# An Acidic Helix Turn and a Greasy Groove: A Nanobody on an Excisionase-Family Protein

The surface this nanobody covers is mostly greasy, with charged residues at its edges. It belongs to an excisionase family DNA-binding protein from Candidatus Magnetobacterium casensis, and the chain shown may be one domain of it. Structures and outcomes alike are computed: each verdict on binding is read from a predicted interface, and none is measured.

Target sequence: MIKKTPPRPNAAVLSPGEACYVLGLSWNTLRPLLISGEIRHKRIGTRYIIPQQAIDDYLQSDVDRARAFAKTIIRGVK
Starting binder sequence: DVQLVESGGGLVQPGGSLRLSCAASESIFNAHAMAWYRQGPGEQRELVAVISFVGVKEYADSVKGRFTISRDNAKNMVYLLMSNLRPEDTAVYYCNRIYGEPWGQGTQVTVSS

Here is the predicted structure of the unmutated complex.
């Protein structure tokens, strides 16, 4: 079980526990996002190494997807 | 893993308010943008509001200023606070993640004098 762990200040890369903490996700939720490639990362042996920028990019893509969805669907209705 | 459960609908007079709730399984809620939709009698299902995982909100023009979408990621809940309701807001309301299937049963909102 991965425990949520606050990241070090200015950490360039995060462990799974640090990423879970920053995203507010359980490991069961984060793991599929890593495996699918929605959140980019490196595997070194059994360790996941997650760049801070990958977290930032994922969060921005969340916003972009929601706005694009709304723009496309709302324009198509009434 | 399955369930979307909408609740909080009912009969209300014009100008009234209702708060809809949506309980979603973790797999549906799982870091996804969520949305409320509605389907009026004889109408196609239409988007009402979208909320991103981080809380950015978008609304259909017909409800902007009257409805507020929100989410509680700790409880896997999404809400729709509807104010100043009008007869044309009468519909079955559904929640889902964006691009999501299948749908829940929805919750009926009826605005009538």
């Amino acid at each position: 079980m991965i425990k949520k762990t606050p990241p070090r200040p200015n950490a360039a890369v995060l462990s799974p526990g640090e990423a879970c903490y920053v995203l507010g996700l359980s490991w069961n939720t984060l793991r599929p996002l890593l495996i699918s490639g929605e959140i980019r990362h490196k595997r070194i042996g059994t360790r996941y190494i997650i760049p801070q920028q990958a977290i930032d990019d994922y969060l921005q893509s969340d916003v972009d997807r929601a706005r694009a969805f709304a723009k496309t669907i709302i324009r198509g209705v009434k | 893993d399955v369930q979307l459960v909408e609740s909080g609908g009912g009969l209300v007079q014009p100008g009234g308010s209702l708060r809809l709730s949506c309980a979603a399984s973790e797999s549906i809620f799982n870091a996804h943008a969520m949305a409320w939709y509605r389907q009026g009698p004889g109408e196609q299902r239409e988007l009402v509001a979208v909320i991103s995982f981080v809380g950015v909100k978008e609304y259909a023009d017909s409800v902007k200023g009257r409805f507020t979408i929100s989410r509680d990621n700790a409880k896997n809940m999404v809400y729709l606070l509807m104010s100043n309701l009008r007869p044309e807001d009468t519909a079955v309301y559904y929640c889902n993640r964006i691009y999501g299937e299948p749908w829940g049963q929805g919750t009926q909102v009826t605005v009538s004098s």

Binder residues are numbered sequentially along the chain. On the target, L59, V63, A66, F69, A70, I73 and I74 supply helical hydrophobic surface, with D62, R65 and R67 among them; L23, L25, S26, T29, L33 and E38 lie to one side. In the starting model, the binder's CDR1 reaches T29 and Y58, CDR2 runs along D62 and its greasy neighbors, and CDR3 joins framework residues Y37 and L47 at F69.

## 1. Trial 1: V50Y

Relative to the current lead, here the starting design, V50Y is predicted to make the interaction with the target weaker. V50, in CDR2, packs against the target's A66, F69 and A70. The model gives no dependable placement for Y50, so its new contacts cannot be read. Tyrosine's bulk is a likely problem where valine already fits. The lead stays unchanged.

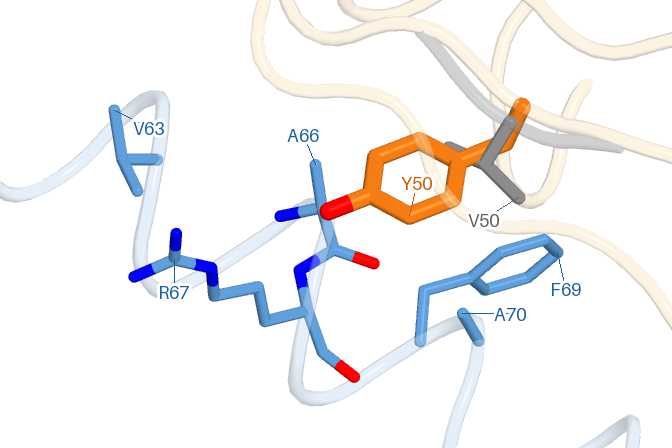
V50Y laid onto the earlier pose, with the old side chain gray, the new one orange, and target residues V63, A66, R67, F69 and A70 blue. The close-ups each come from a single predicted structure, whose polar contacts are dashed; the description keeps to bonds found in a majority of the models.

## 2. Trial 2: A31Y/F53R/Y99F

Once A31Y/F53R/Y99F is introduced, the binder becomes a weaker one, by prediction. In CDR1, A31 gives a backbone hydrogen bond to Y58; in CDR2, F53 packs on L25 and its backbone bonds to D62; in CDR3, Y99 packs on F69. None of the replacements settles reliably. Charged arginine may suit L25 poorly, but the three changes cannot be separated. The starting design remains the lead.

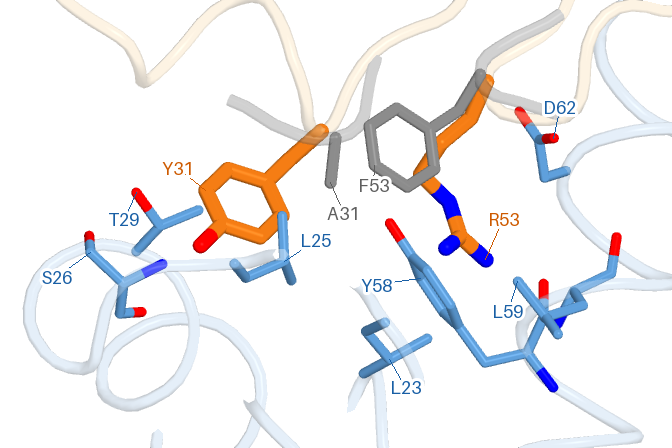
A31Y and F53R laid onto the earlier pose, near target residues L23, L25, S26, T29, Y58, L59 and D62.

## 3. Trial 3: V50P/Y59D/I98A

Where V50P/Y59D/I98A is made, this binder's affinity is predicted to slip. V50 covers A66, F69 and A70; Y59, also in CDR2, only grazes I74; I98, in CDR3, packs on R65 and F69. The new contacts are unresolved. Alanine offers less greasy surface than isoleucine, a possible contribution to the loss, though no single change can be blamed. The lead is kept.

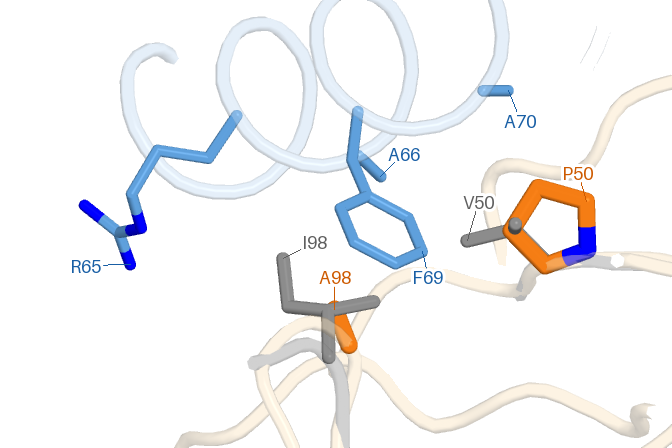
V50P and I98A laid onto the earlier pose, beside target residues R65, A66, F69 and A70.

## 4. Trial 4: V50E

The V50E variant — a predicted drop; it is expected to bind the target far worse. The same CDR2 position now exchanges a greasy side chain for an acidic one facing A66, F69 and A70. No trustworthy position emerges for E50. A negative charge probably pays a price against this hydrophobic patch. V50 stays in the lead.

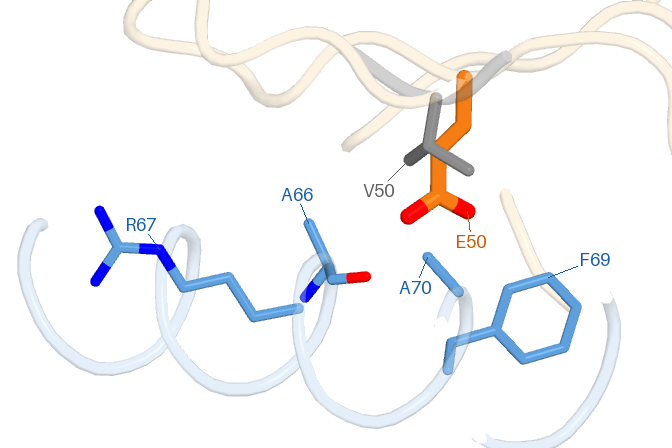
V50E beside target residues A66, R67, F69 and A70.

## 5. Trial 5: Y99I

Seemingly, the Y99I variant's predicted affinity for the target, compared with that of the current lead, is lower. Y99 sits in CDR3 and packs on the target's F69. Isoleucine is still greasy but lacks an aromatic ring, which may make it a poorer partner for that phenylalanine. Its own contacts are not reliably modelled. The lead does not change.

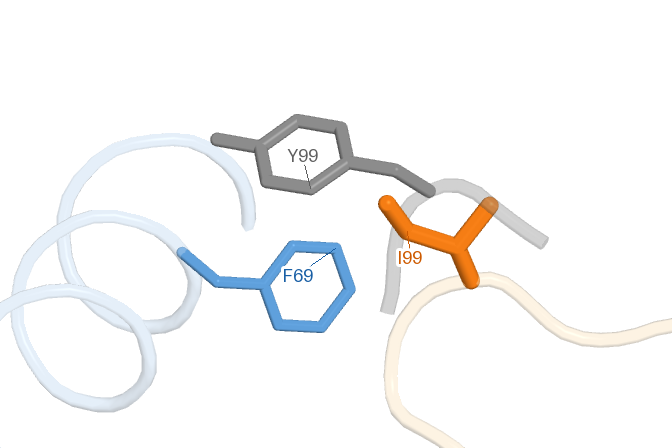
Y99I beside target residue F69.

## 6. Trial 6: A33V/S52Y/F53N

The model says A33V/S52Y/F53N weakens the interface with the target. A33, in CDR1, packs on A66. In CDR2, S52 packs on and hydrogen-bonds to D62, while F53 covers L25 and bonds to D62 through its backbone. The altered residues have no clear placement. Asparagine's polarity may serve L25 less well than phenylalanine, but the loss belongs to the set. The starting design still leads.

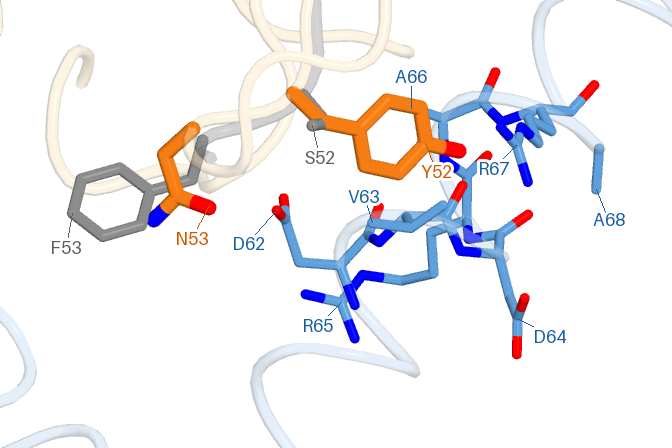
S52Y and F53N laid onto the earlier pose, around target residues D62, V63, D64, R65, A66, R67 and A68.

## 7. Trial 7: N30Y/S52R/V54T

Relative to the current lead, N30Y/S52R/V54T is predicted to make the interaction with the target much weaker. N30, in CDR1, lightly touches T29. In CDR2, S52 meets D62, and V54 packs on L59 with a backbone hydrogen bond to D62. The replacements' contacts remain uncertain. Arginine's charge could suit D62, so charge alone does not explain the result; its size may matter. The lead stands.

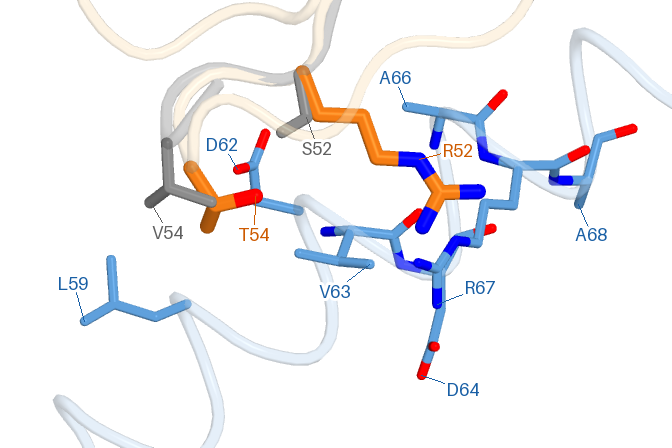
S52R and V54T laid onto the earlier pose, around target residues L59, D62, V63, D64, A66, R67 and A68.

## 8. Trial 8: S52P/F53G/Y59F

Once S52P/F53G/Y59F is introduced, the binder becomes a far weaker one, by prediction. All three positions are in CDR2: S52 contacts D62, F53 packs on L25, and Y59 brushes I74. The new arrangement is unresolved. F53G removes an entire aromatic side chain, a plausible cost, although the trial does not isolate it. Nothing is carried forward.

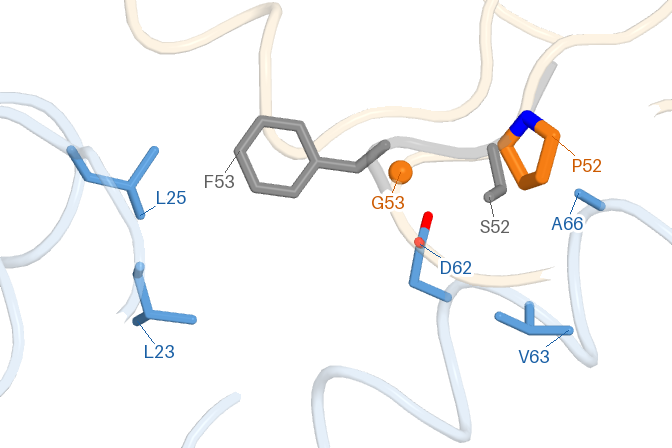
S52P and F53G laid onto the earlier pose, near target residues L23, L25, D62, V63 and A66.

## 9. Trial 9: Y59F

Where Y59F is made, this binder's affinity is predicted to be preserved. Y59 makes only slight contact with the target's I74, and F59 does the same. Losing the hydroxyl therefore seems to matter little here. V50 no longer packs on A70 in this model, yet the outcome hardly moves. With no gain to keep, Y59 remains in the lead.

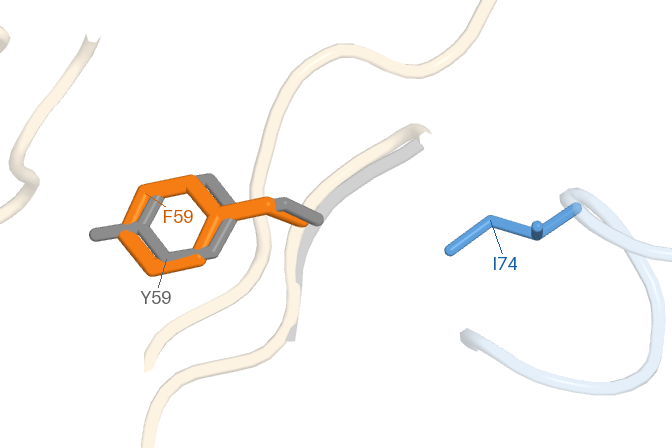
Y59F beside target residue I74.

## 10. Trial 10: H32K

The H32K variant — a predicted keeper; it is expected to bind the target better. In CDR1, H32 has no steady target contact, whereas K32 forms a salt bridge with E38. Opposite charges offer a likely reason for the gain. Nearby, A33's backbone now bonds to D62, S52 packs on V63, and F53 reaches L59; S52's hydrogen bond and V54's backbone bond to D62 disappear. H32K becomes part of the current lead.

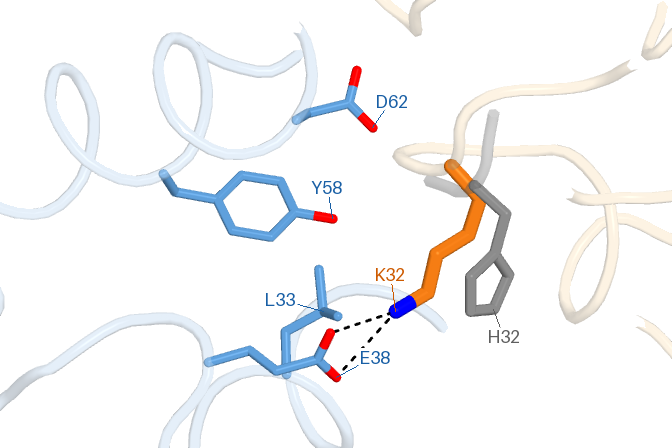
H32K near target residues L33, E38, Y58 and D62.

## 11. Trial 11: S52G/V56A/Y99K

Seemingly, the S52G/V56A/Y99K variant's predicted affinity for the target, compared with that of the current lead, is far lower. In CDR2, S52 and V56 both pack on V63; in CDR3, Y99 packs on F69. The replacements have no dependable contacts. Together they trim two side chains and put a charge where an aromatic ring was, a likely poor exchange on greasy ground. The H32K design remains the lead.

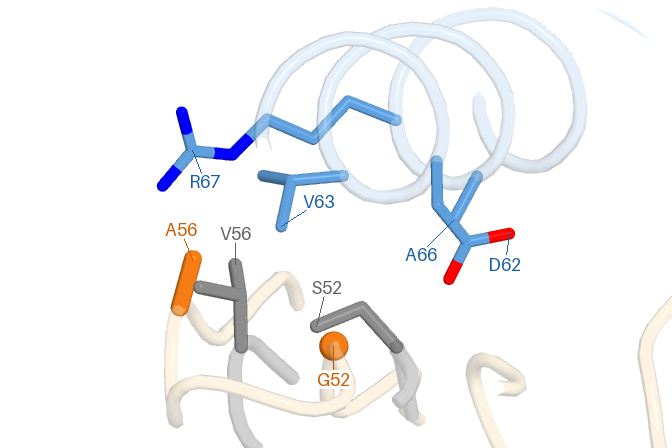
S52G and V56A beside target residues D62, V63, A66 and R67.

## 12. Trial 12: E26H/I98A/Y99L

The model says E26H/I98A/Y99L greatly weakens the interface with the target. E26, in CDR1, hydrogen-bonds to S26 and T29; in CDR3, I98 packs on R65 and F69, and Y99 on F69. No new contact is resolved with confidence. The smaller alanine and non-aromatic leucine may both cover F69 less well, but E26H could also contribute. The lead is unchanged.

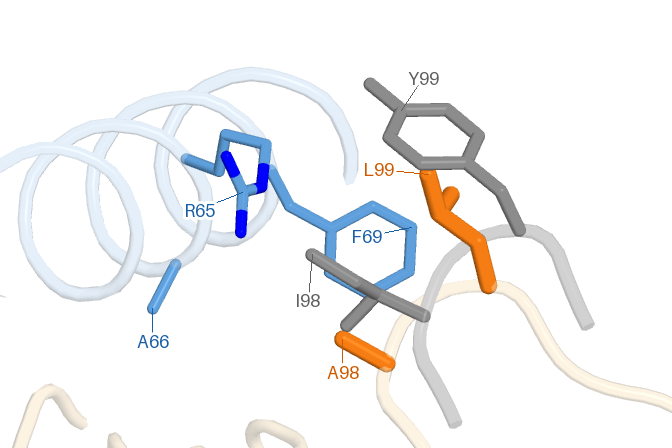
I98A and Y99L beside target residues R65, A66 and F69.

## 13. Trial 13: S52W/E58L/Y99E

Relative to the current lead, S52W/E58L/Y99E is predicted to make the interaction with the target much weaker. The binder adopts a different pose. In CDR2, W52 gains packing on L59 and D62, keeps V63 and hydrogen-bonds to D62, while L58 gives up E58's salt bridge with R67 and packing on R67 and A70. In CDR3, E99 trades Y99's packing on F69 for a salt bridge with R65. The new contacts apparently do not repay what is lost. The lead is kept.

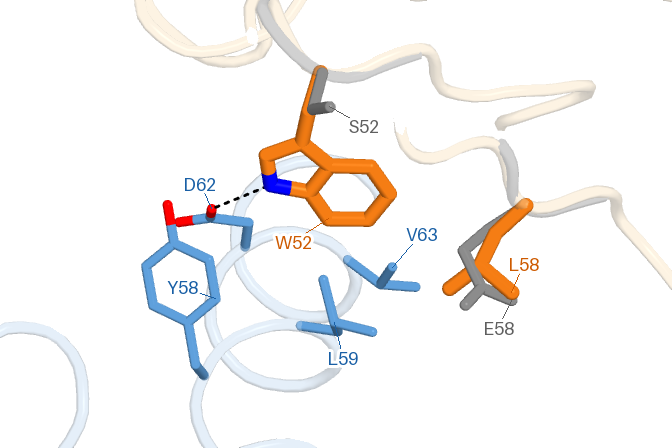
S52W and E58L in the new pose, with the old binder laid onto it, near target residues Y58, L59, D62 and V63.

## 14. Trial 14: S52H/F53K/E58W

Once S52H/F53K/E58W is introduced, the binder becomes a far weaker one, by prediction. These CDR2 residues contact V63 through S52, L59 and D62 through F53, and R67 and A70 through E58. Their replacements cannot be placed securely. E58W removes the negative charge that pairs with R67, one plausible cost among three changes. H32K alone remains in the lead.

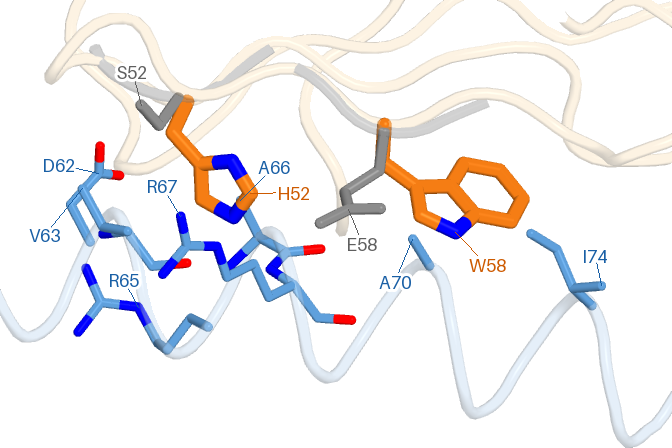
S52H and E58W laid onto the earlier pose, near target residues D62, V63, R65, A66, R67, A70 and I74.

## 15. Trial 15: A33S

Where A33S is made, this binder's affinity is predicted to climb. A33, in CDR1, already offers a backbone hydrogen bond to D62. S33 keeps it and adds side-chain hydrogen bonds to both the backbone and the side chain of D62. A small polar group probably suits this acidic spot. A33S joins H32K in the current lead.

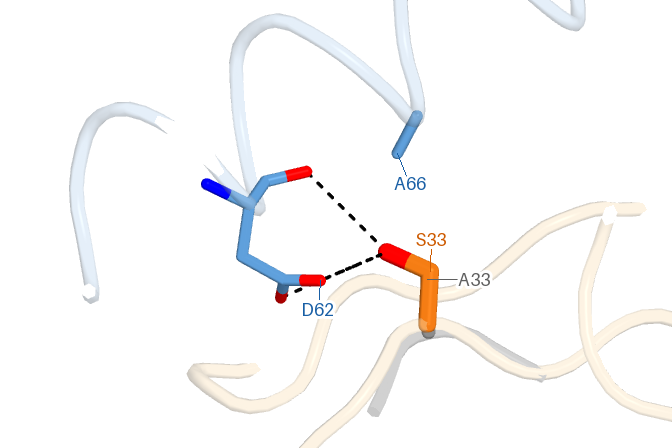
A33S beside target residues D62 and A66.

## 16. Trial 16: V50Q

The V50Q variant — a predicted drop; it is expected to bind the target far worse. In the present lead, V50 packs on A66 and F69 from CDR2. Glutamine is uncharged but polar, and it probably suits those greasy neighbors less well than valine. The model does not fix its contacts. V50 is retained.

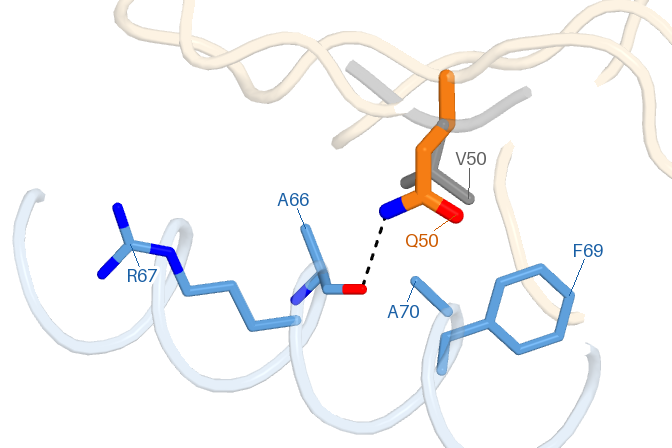
V50Q beside target residues A66, R67, F69 and A70.

## 17. Trial 17: A31T

Seemingly, the A31T variant's predicted affinity for the target, compared with that of the current lead, is far lower. In CDR1, A31 packs on L25 and gives a backbone hydrogen bond to Y58. T31 packs on L25, L33 and Y58 and bonds to Y58 with its side chain instead. K32 also escapes a nearby like charge, R65. These contacts look favorable, so they do not explain the loss. A31 stays.

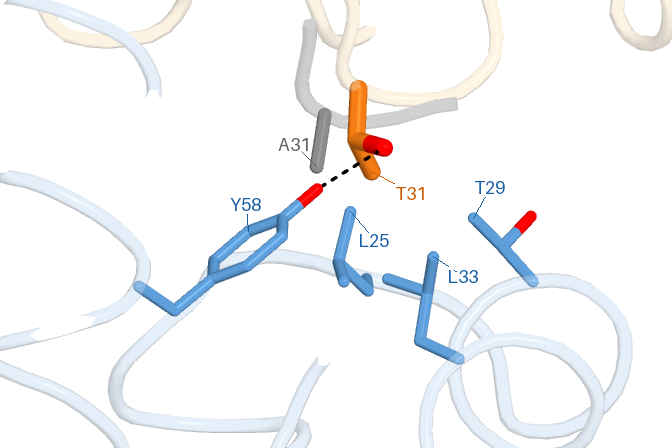
A31T near target residues L25, T29, L33 and Y58.

## 18. Trial 18: I28T/N30F/F53Y

The model says I28T/N30F/F53Y strengthens the interface with the target. In CDR1, position 28 has no steady contact before or after; F30 gives up N30's packing on T29 and L33 but gains a backbone hydrogen bond to Y58. In CDR2, Y53 loses packing on L25, keeps L59 and the backbone bond to D62, and adds a side-chain hydrogen bond to the backbone of L23. Tyrosine's mix of ring and hydroxyl may help, though the gain belongs to all three changes. All are carried forward.

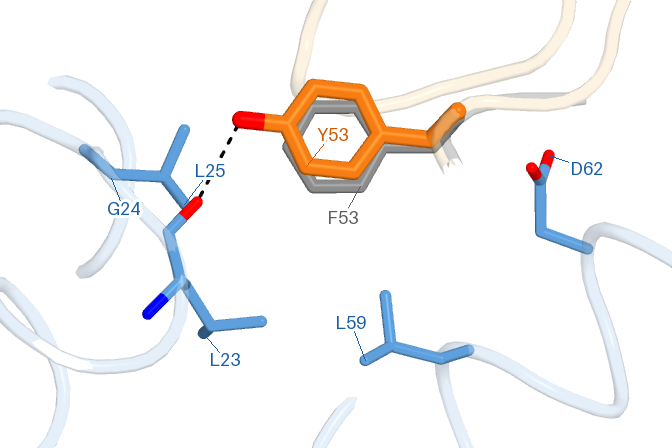
F53Y near target residues L23, G24, L25, L59 and D62.

## The overall best design

The best design is the one from the last trial, carrying I28T, N30F, H32K, A33S and F53Y. It is predicted to bind far better than the start, with moderate confidence in its interface.

Final binder sequence: DVQLVESGGGLVQPGGSLRLSCAASESTFFAKSMAWYRQGPGEQRELVAVISYVGVKEYADSVKGRFTISRDNAKNMVYLLMSNLRPEDTAVYYCNRIYGEPWGQGTQVTVSS

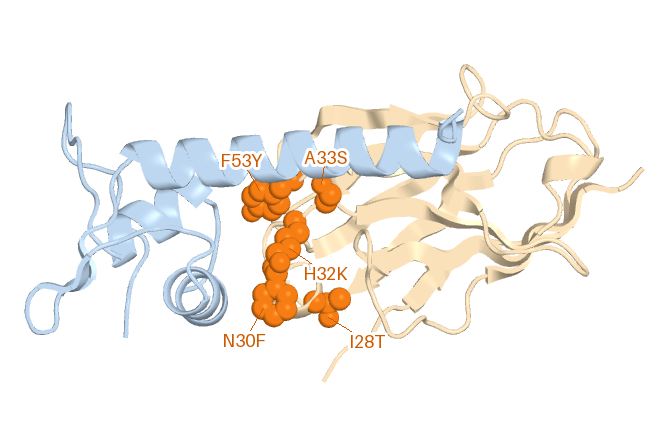
The whole final complex, with the target pale blue, the binder pale orange, and the side chains that differ from the start shown as orange spheres.

## What this target wants from a binder

The predictions favor a greasy core with well-placed polar contacts around it. At position 50, compact, hydrophobic valine suits A66 and F69: tyrosine, glutamate and glutamine each lose on their own, and proline loses in company. At 99, tyrosine is the safest choice against F69. Isoleucine alone is worse, and phenylalanine, lysine, leucine and glutamate all appear in losing sets. I98 also deserves caution, since both sets that shorten it to alanine lose.

Around that core, the predictions favor a positive side chain at 32 to meet E38 and a small hydroxyl at 33 to meet D62; each change gains alone. Position 53 seems to want an aromatic side chain, ideally one that can also hydrogen-bond, but tyrosine's benefit there is not isolated. Alanine is best kept at 31, although the contacts do not say why threonine fails.

Other advice is more tentative. Every set that replaces S52 loses, as do both that replace E58, but neither position is tested alone. Y59 tolerates phenylalanine and offers little leverage. Above all, the predictions advise against placing charge or unneeded polarity on the greasy patch, and against counting new contacts without asking what they displace.